Researcher: The site on this Sulfitobacter STAS domain-containing protein is mostly helical, with greasy side chains lying among charged ones. How does a nanobody cover the former without stranding the latter away from water?

The target sequence is MTCKIMLSDRLHSGKADDLIRLLAQKSGQDITIDGLKVLSVGARAAEILLRFQRFCLSSGHVFQIEASPDFVDDLRLMGMAEALLGGEQPL

The starting nanobody is QVQLVESGGGLVQAGGSLRLSCAASGFTFEILLMAWYRQAPGKEREWVAAIETDDDSTRYADSVKGRFTISRDNAKNTVYLQMNSLKPEDTAVYYCNVFAVDGLSLLYFYWGQGTQVTVSA

Structure prediction before any mutation:
Amino acid sequence: MTCKIMLSDRLHSGKADDLIRLLAQKSGQDITIDGLKVLSVGARAAEILLRFQRFCLSSGHVFQIEASPDFVDDLRLMGMAEALLGGEQPL
Amino acid sequence: QVQLVESGGGLVQAGGSLRLSCAASGFTFEILLMAWYRQAPGKEREWVAAIETDDDSTRYADSVKGRFTISRDNAKNTVYLQMNSLKPEDTAVYYCNVFAVDGLSLLYFYWGQGTQVTVSA
Repeated sequence: MTCKIMLSDRLHSGKADDLIRLLAQKSGQDITIDGLKVLSVGARAAEILLRFQRFCLSSGHVFQIEASPDFVDDLRLMGMAEALLGGEQPL
Repeated sequence: QVQLVESGGGLVQAGGSLRLSCAASGFTFEILLMAWYRQAPGKEREWVAAIETDDDSTRYADSVKGRFTISRDNAKNTVYLQMNSLKPEDTAVYYCNVFAVDGLSLLYFYWGQGTQVTVSA
């Protein structure tokens, strides 16, 4: 079963340690990040998500993000949207 | 500099036991979690067990619950996997895995080289 992880609406540097611990606790399974309520994301949180995605793939697990328009826009500004979202948006 | 060295694999008959060890050295970052994965021929790598370093809480895959025990020795940065009641389907290369974090809250992952476990019928 896919583990769904709910993100808070603002993912900036003050949330980085909480995000790291949450992702570590959920490691070892397929991950869907529920980012549909995200209003903004900072570079540190985005880098954490990218590194965790790389781990999921290396460990044989699926990683995907369900991203709000604001989330997508912030990732595009940082040049990370293709890597994290696979170049497609939710239908 | 960072090294994960697994040991304790081998050939054992079904119903037997093995104890795997993974010694972690060269880490200057904080280790958050130590884990075991396994990969059987022709299959994807799968998670087996994990232990968190701050409170020693453990998690296990359903296929190994009640048979395998993960533990660690904090003084030696070593994680163990006690495998009891082994079955032929436990045959795989077992990999040590470490999550670490630096002072800038950047997340790092490390894999060992693996140790073969073979369980004969």

Modeller: Every structure and outcome here is a computed prediction, with no assay behind it. Numbering runs sequentially along each chain, not by an antibody scheme. Replacements are always in the binder, and the residues they touch are the target's. Each candidate is built on the baseline, the best design so far.

Researcher: Take L32P, S105T and L107D. In CDR1, L32 grazes I20. In CDR3, S105 hydrogen-bonds to D17, while L107 rests on I20 and bonds to R51 through its backbone. Should I expect binding to hold or change?

Modeller: Expect a large change for the worse. No reliable pose emerges. A carboxylate against I20 is plausibly costly, though the proline could also distort CDR1.

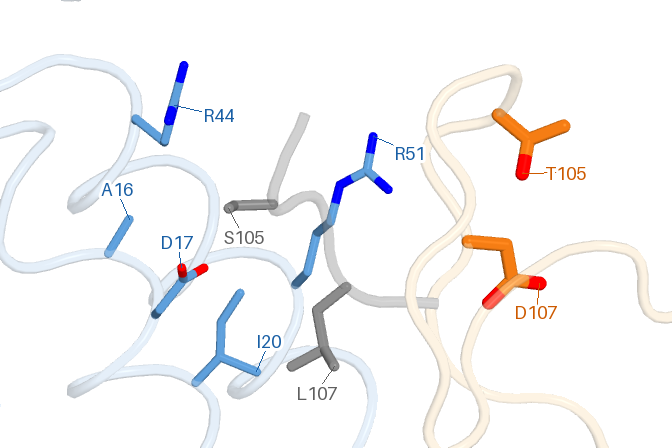
L107D and S105T are laid onto the earlier pose near target D17, I20 and R51, with old side chains gray, new ones orange and target residues blue. Throughout, dashed lines are the polar contacts of just the one model drawn; only those that persist from model to model count as bonds in the text.

Researcher: Tell me what L33N with V101I does to affinity. L33 in CDR1 skims A24 and S27, and V101 in CDR3 hardly reaches I20.

Modeller: It raises predicted affinity, and this becomes the baseline. N33 hydrogen-bonds to the backbone of A24, and the longer I101 lies against D17 and I20. Binder S105 trades its D17 bond for contact with A16. Either replacement may help, since both turn a marginal contact into a fuller one.

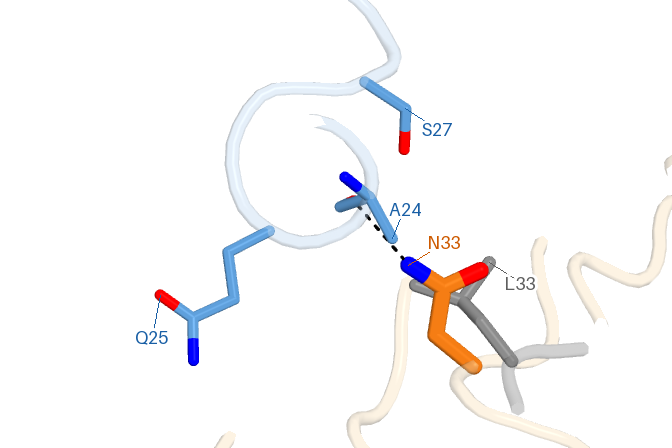
L33N is shown beside target A24, Q25 and S27.

Researcher: I101 now covers D17 and I20, L106 touches R44, and L107 sits among I20, R51 and F52. Is a candidate with I101E, L106F and L107W a stronger binder?

Modeller: No, it is predicted to be far weaker, with no dependable pose. Glutamate may be repelled by D17, and tryptophan may overfill the leucine's space.

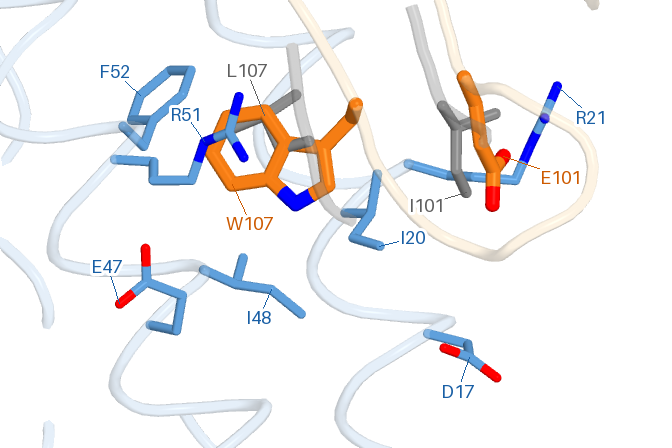
L107W and I101E are shown with target D17, I20, R51 and F52.

Researcher: Do L32F, L107A and Y108G give tighter binding? L32 lies on R21 and A24, L107 on I20, R51 and F52, and Y108 only brushes R51.

Modeller: No, much looser in the prediction, which cannot place the binder with confidence. Alanine probably leaves a hydrophobic gap, and glycine may slacken the loop.

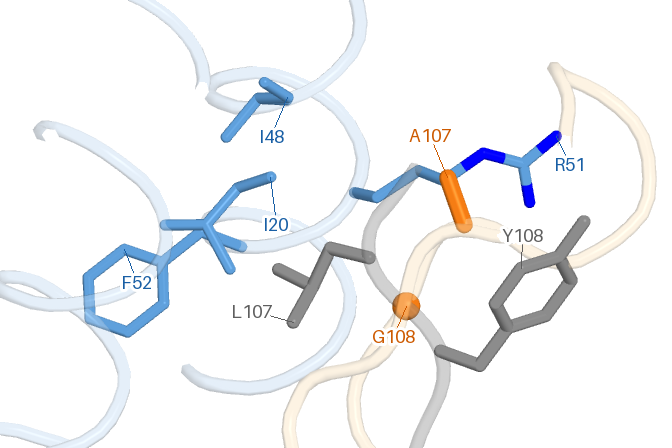
L107A and Y108G are shown with target I20, I48, R51 and F52.

Researcher: In CDR2, E52 touches Q25, and R59 hydrogen-bonds to the backbone of Q25 and S27. Might E52V with R59H bind more poorly?

Modeller: Yes, far poorer binding is expected. V52 still meets Q25, but H59 scarcely does, and the backbone bonds vanish. Binder F99 also loses S27 and F55. Histidine probably lacks arginine's reach, though the valine may share the blame.

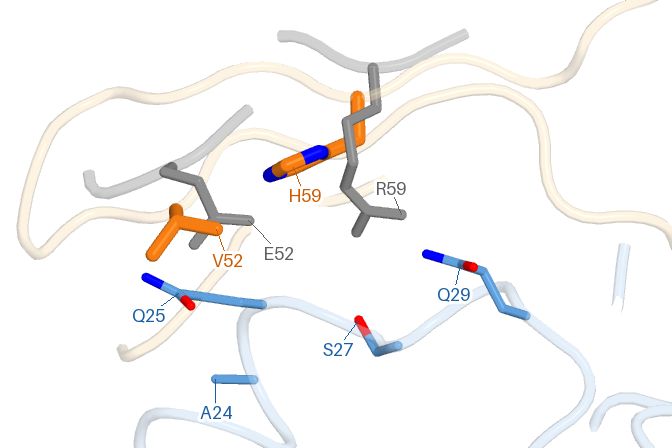
R59H and E52V are shown near target A24, Q25, S27 and Q29.

Researcher: F99 in CDR3 spans A24, S27, F52 and F55, and L107 adjoins it on F52. Should I expect F99D with L107Q to leave binding intact?

Modeller: No, predicted binding deteriorates sharply, leaving no trustworthy pose. Both put polar groups on a largely nonpolar patch, where they would probably shed water without compensation.

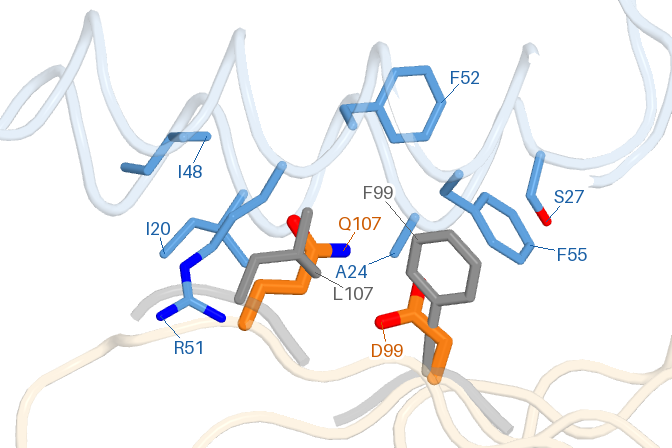
L107Q and F99D are shown with target I20, A24, F52 and F55.

Researcher: Tell me how L32T and S105A affect affinity. L32 rests on R21 and A24, and S105 on A16.

Modeller: They lower it in the model. T32 hydrogen-bonds to the backbone of A24, but binder N33 loses its own bond there, and A105 makes only glancing contacts. The new bond seems to displace an existing one for little gain.

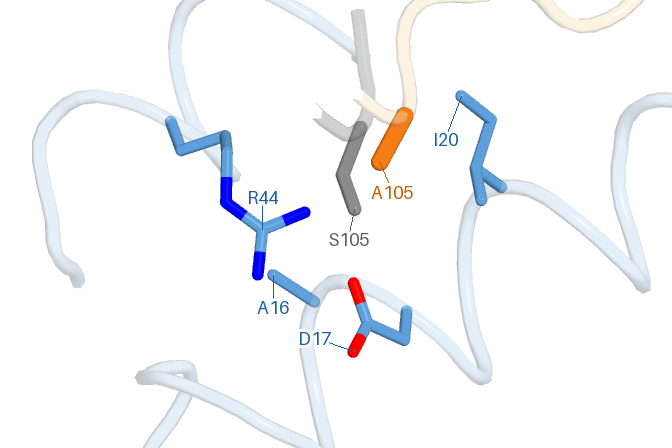
S105A is shown near target A16, D17, I20 and R44.

Researcher: Is the candidate with L32Y, L104K and F109W stronger? L32 contacts R21 and A24, the backbone of L104 bonds to R44, and F109 lies on R54 and F55.

Modeller: No, it is computed to be far weaker and finds no convincing pose. Lysine near R44 could be repelled, or the larger rings could crowd the interface.

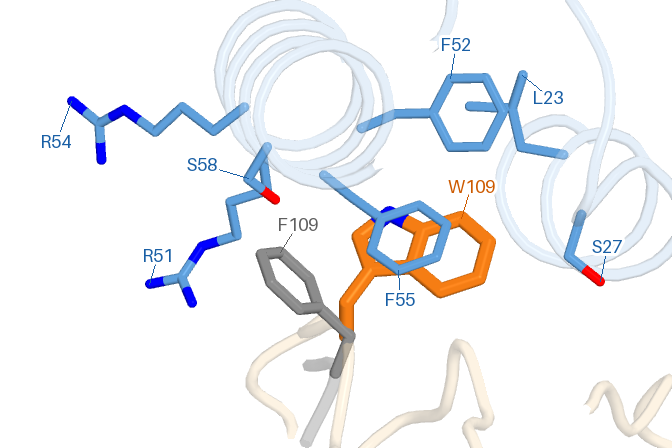
F109W is shown with target R51, F52, R54 and F55.

Researcher: Do L32V, F99Y and F109M bind more tightly? L32 covers R21 and A24, F99 reaches A24, S27, F52 and F55, and F109 covers R54 and F55.

Modeller: No, less tightly by prediction. Y99 keeps the same partners, but V32 withdraws to a light touch, M109 loses R54, and binder N33 drops its A24 bond. Thinner coverage at the flanks may account for it.

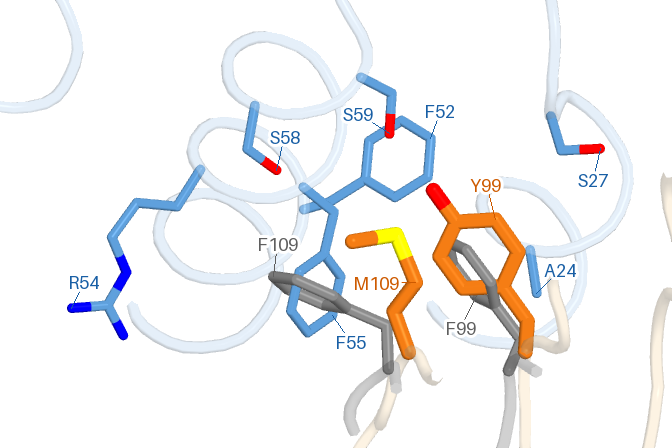
F99Y and F109M are shown with target A24, F52, R54 and F55.

Researcher: Might F99M, L104V and S105P bind more poorly? F99 lies across A24, S27, F52 and F55, L104 has its backbone bond to R44, and S105 meets A16.

Modeller: No, this candidate should bind better, and it becomes the baseline. M99 gives up only S27. V104 keeps the R44 bond and adds packing there, P105 spreads over A16, D17 and I20, and binder L106 gains E47. Proline may steady the loop against the helix, but the credit cannot be divided.

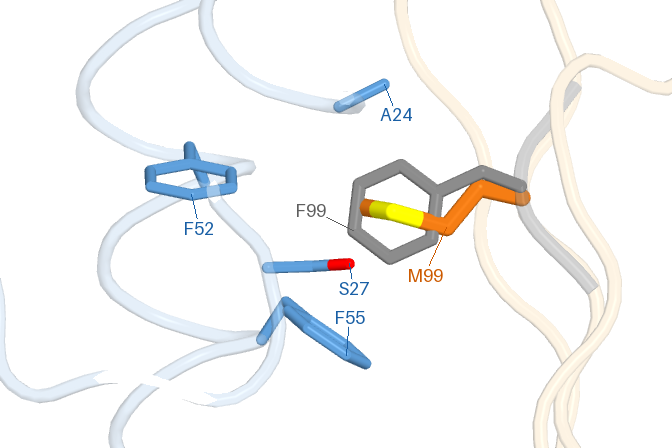
F99M is shown with target A24, S27, F52 and F55.

Researcher: With P105 on A16, D17 and I20, and Y108 just grazing R51, should I expect P105G and Y108L to change binding?

Modeller: Yes, for the worse, as modelled. G105 makes a backbone bond to R44 but loses proline's packing, while L108 remains peripheral. Binder D102 gains a salt bridge to R51, yet M99 loses F55. The new polar contacts apparently cannot repay the lost packing and rigidity.

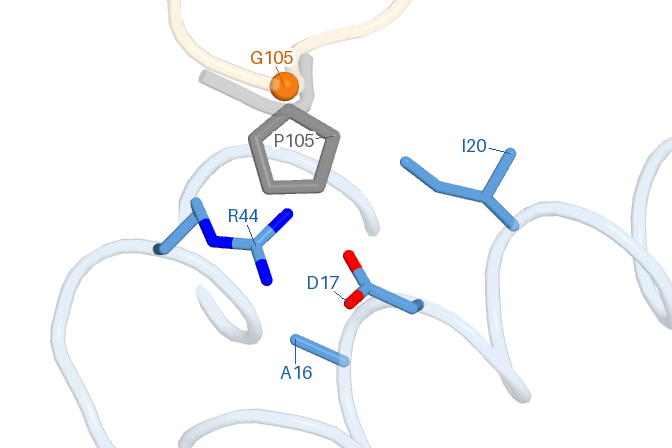
P105G is shown near target A16, D17, I20 and R44.

Researcher: N97 touches F55, and F109 touches R54 and F55. Tell me what N97V with F109W does to affinity.

Modeller: It lowers predicted affinity. V97 stays on F55 and W109 adds R51, so the local contacts offer no explanation. Farther off, binder L32 loses R21 and I101 loses D17, perhaps because the pose shifts.

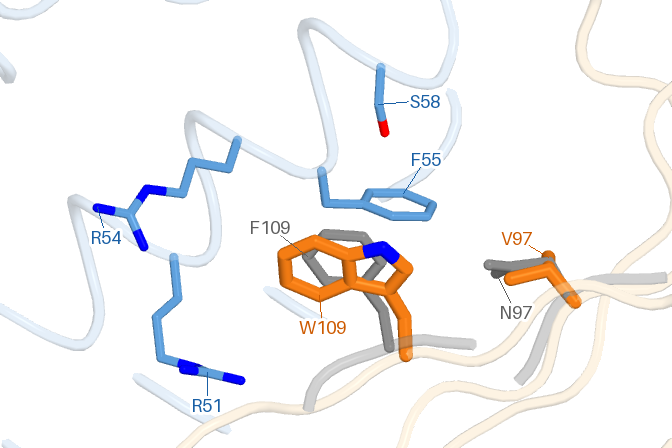
F109W and N97V are shown with target R51, R54, F55 and S58.

Researcher: Is a candidate with E52R, I101L and L107M stronger? E52 skims A24 and Q25, I101 covers D17 and I20, and L107 contacts I20, R51 and F52.

Modeller: No, weaker in the prediction. R52 settles on Q25, L101 loses D17, and binder W111 loses its hydrogen bond to S58. M107 keeps the backbone bond to R51 and reaches I20, L23, A24 and F52. Methionine's resemblance to leucine may be why a pose survives.

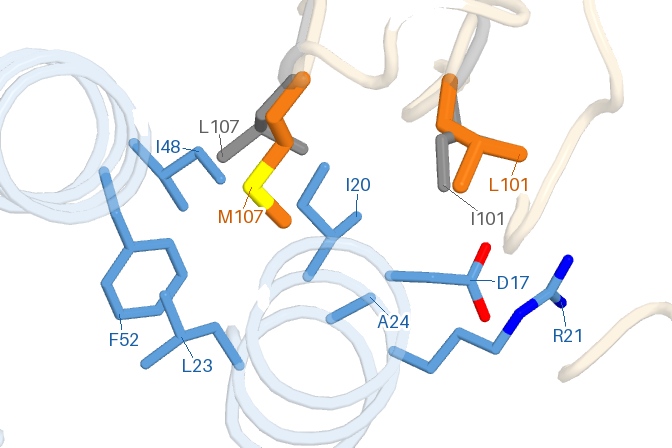
L107M and I101L are shown with target D17, I20, L23 and F52.

Researcher: V104 both packs against R44 and bonds to it, and F109 covers R54 and F55. Do V104D and F109S give tighter binding?

Modeller: No, looser binding is predicted. D104 retains only the backbone bond and forms no salt bridge with R44. S109 loses R54, and binder W111 loses its S58 bond. Reduced nonpolar coverage is a likely cause.

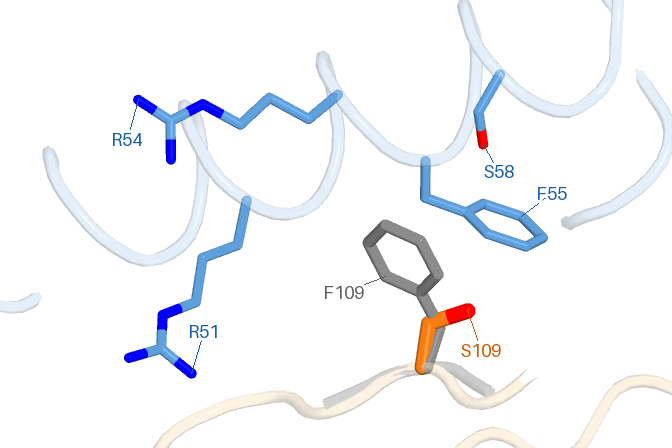
F109S is shown with target R51, R54, F55 and S58.

Researcher: Might R59N with L107Y bind more poorly? R59 bonds to the backbone of S27, and L107 sits among I20, R51 and F52.

Modeller: Yes, much poorer binding is expected, with no credible pose. Asparagine may fall short of S27, and tyrosine, like tryptophan, may be too bulky here.

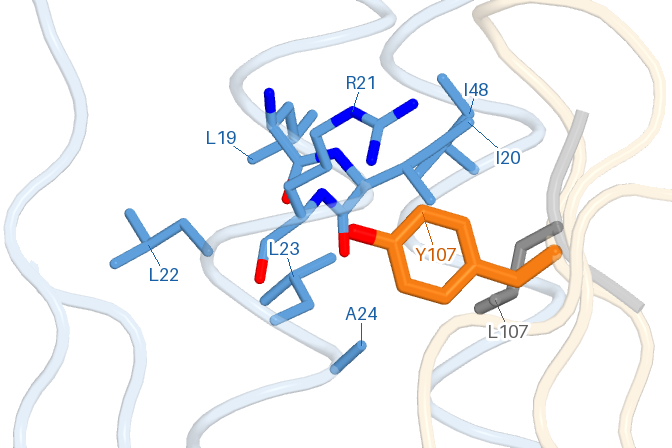
L107Y is laid onto the earlier pose near target I20, L23, A24 and I48.

Researcher: Should I expect N97M with V104D to leave binding intact? N97 meets F55, and V104 has its packing and backbone bond at R44.

Modeller: No, the prediction is far worse. M97 touches F55, but neighboring binder M99 loses it, and D104 again keeps only the backbone bond. The longer methionine may crowd its neighbor, though the aspartate could contribute too.

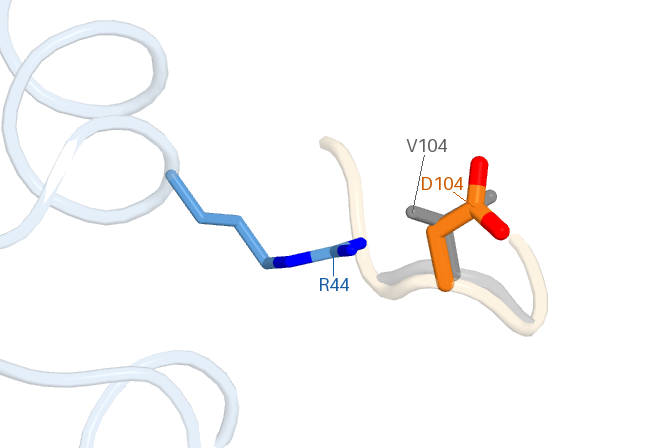
V104D is shown beside target R44.

Researcher: Which design comes out best overall?

Modeller: The one carrying L33N, F99M, V101I, L104V and S105P, with a confidently modelled interface and far better predicted binding than the start.

Its sequence is QVQLVESGGGLVQAGGSLRLSCAASGFTFEILNMAWYRQAPGKEREWVAAIETDDDSTRYADSVKGRFTISRDNAKNTVYLQMNSLKPEDTAVYYCNVMAIDGVPLLYFYWGQGTQVTVSA

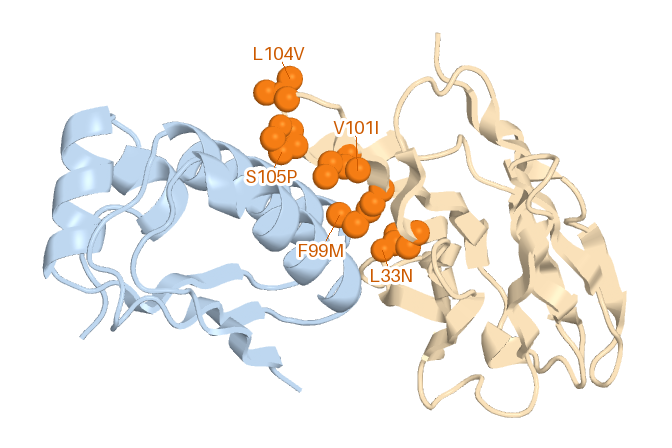
The final complex has the target in pale blue and the binder in pale orange, with side chains that differ from the start as orange spheres.

Researcher: What does this target want from a binder?

Modeller: The predictions favor snug nonpolar coverage of target I20, A24, F52 and F55, chiefly by binder M99, I101, P105, L107 and F109, with framework Y37 and W111 also on F55. Binder L32 and V104 suit the target's R21 and R44, probably by lying along their hydrocarbon stems. Hydrogen bonds run from binder N33 and R59 to the target backbone, and from the binder backbone at 104 and 107 to target R44 and R51.

Replacements always come in groups, so single positions remain inferences. Still, the predictions favor keeping leucine at binder 32 and 107, asparagine at 97, arginine at 59 and phenylalanine at 109. They disfavor acids at 99, 101, 104 and 107, even beside a target arginine, and tiny, polar or aromatic side chains at 107.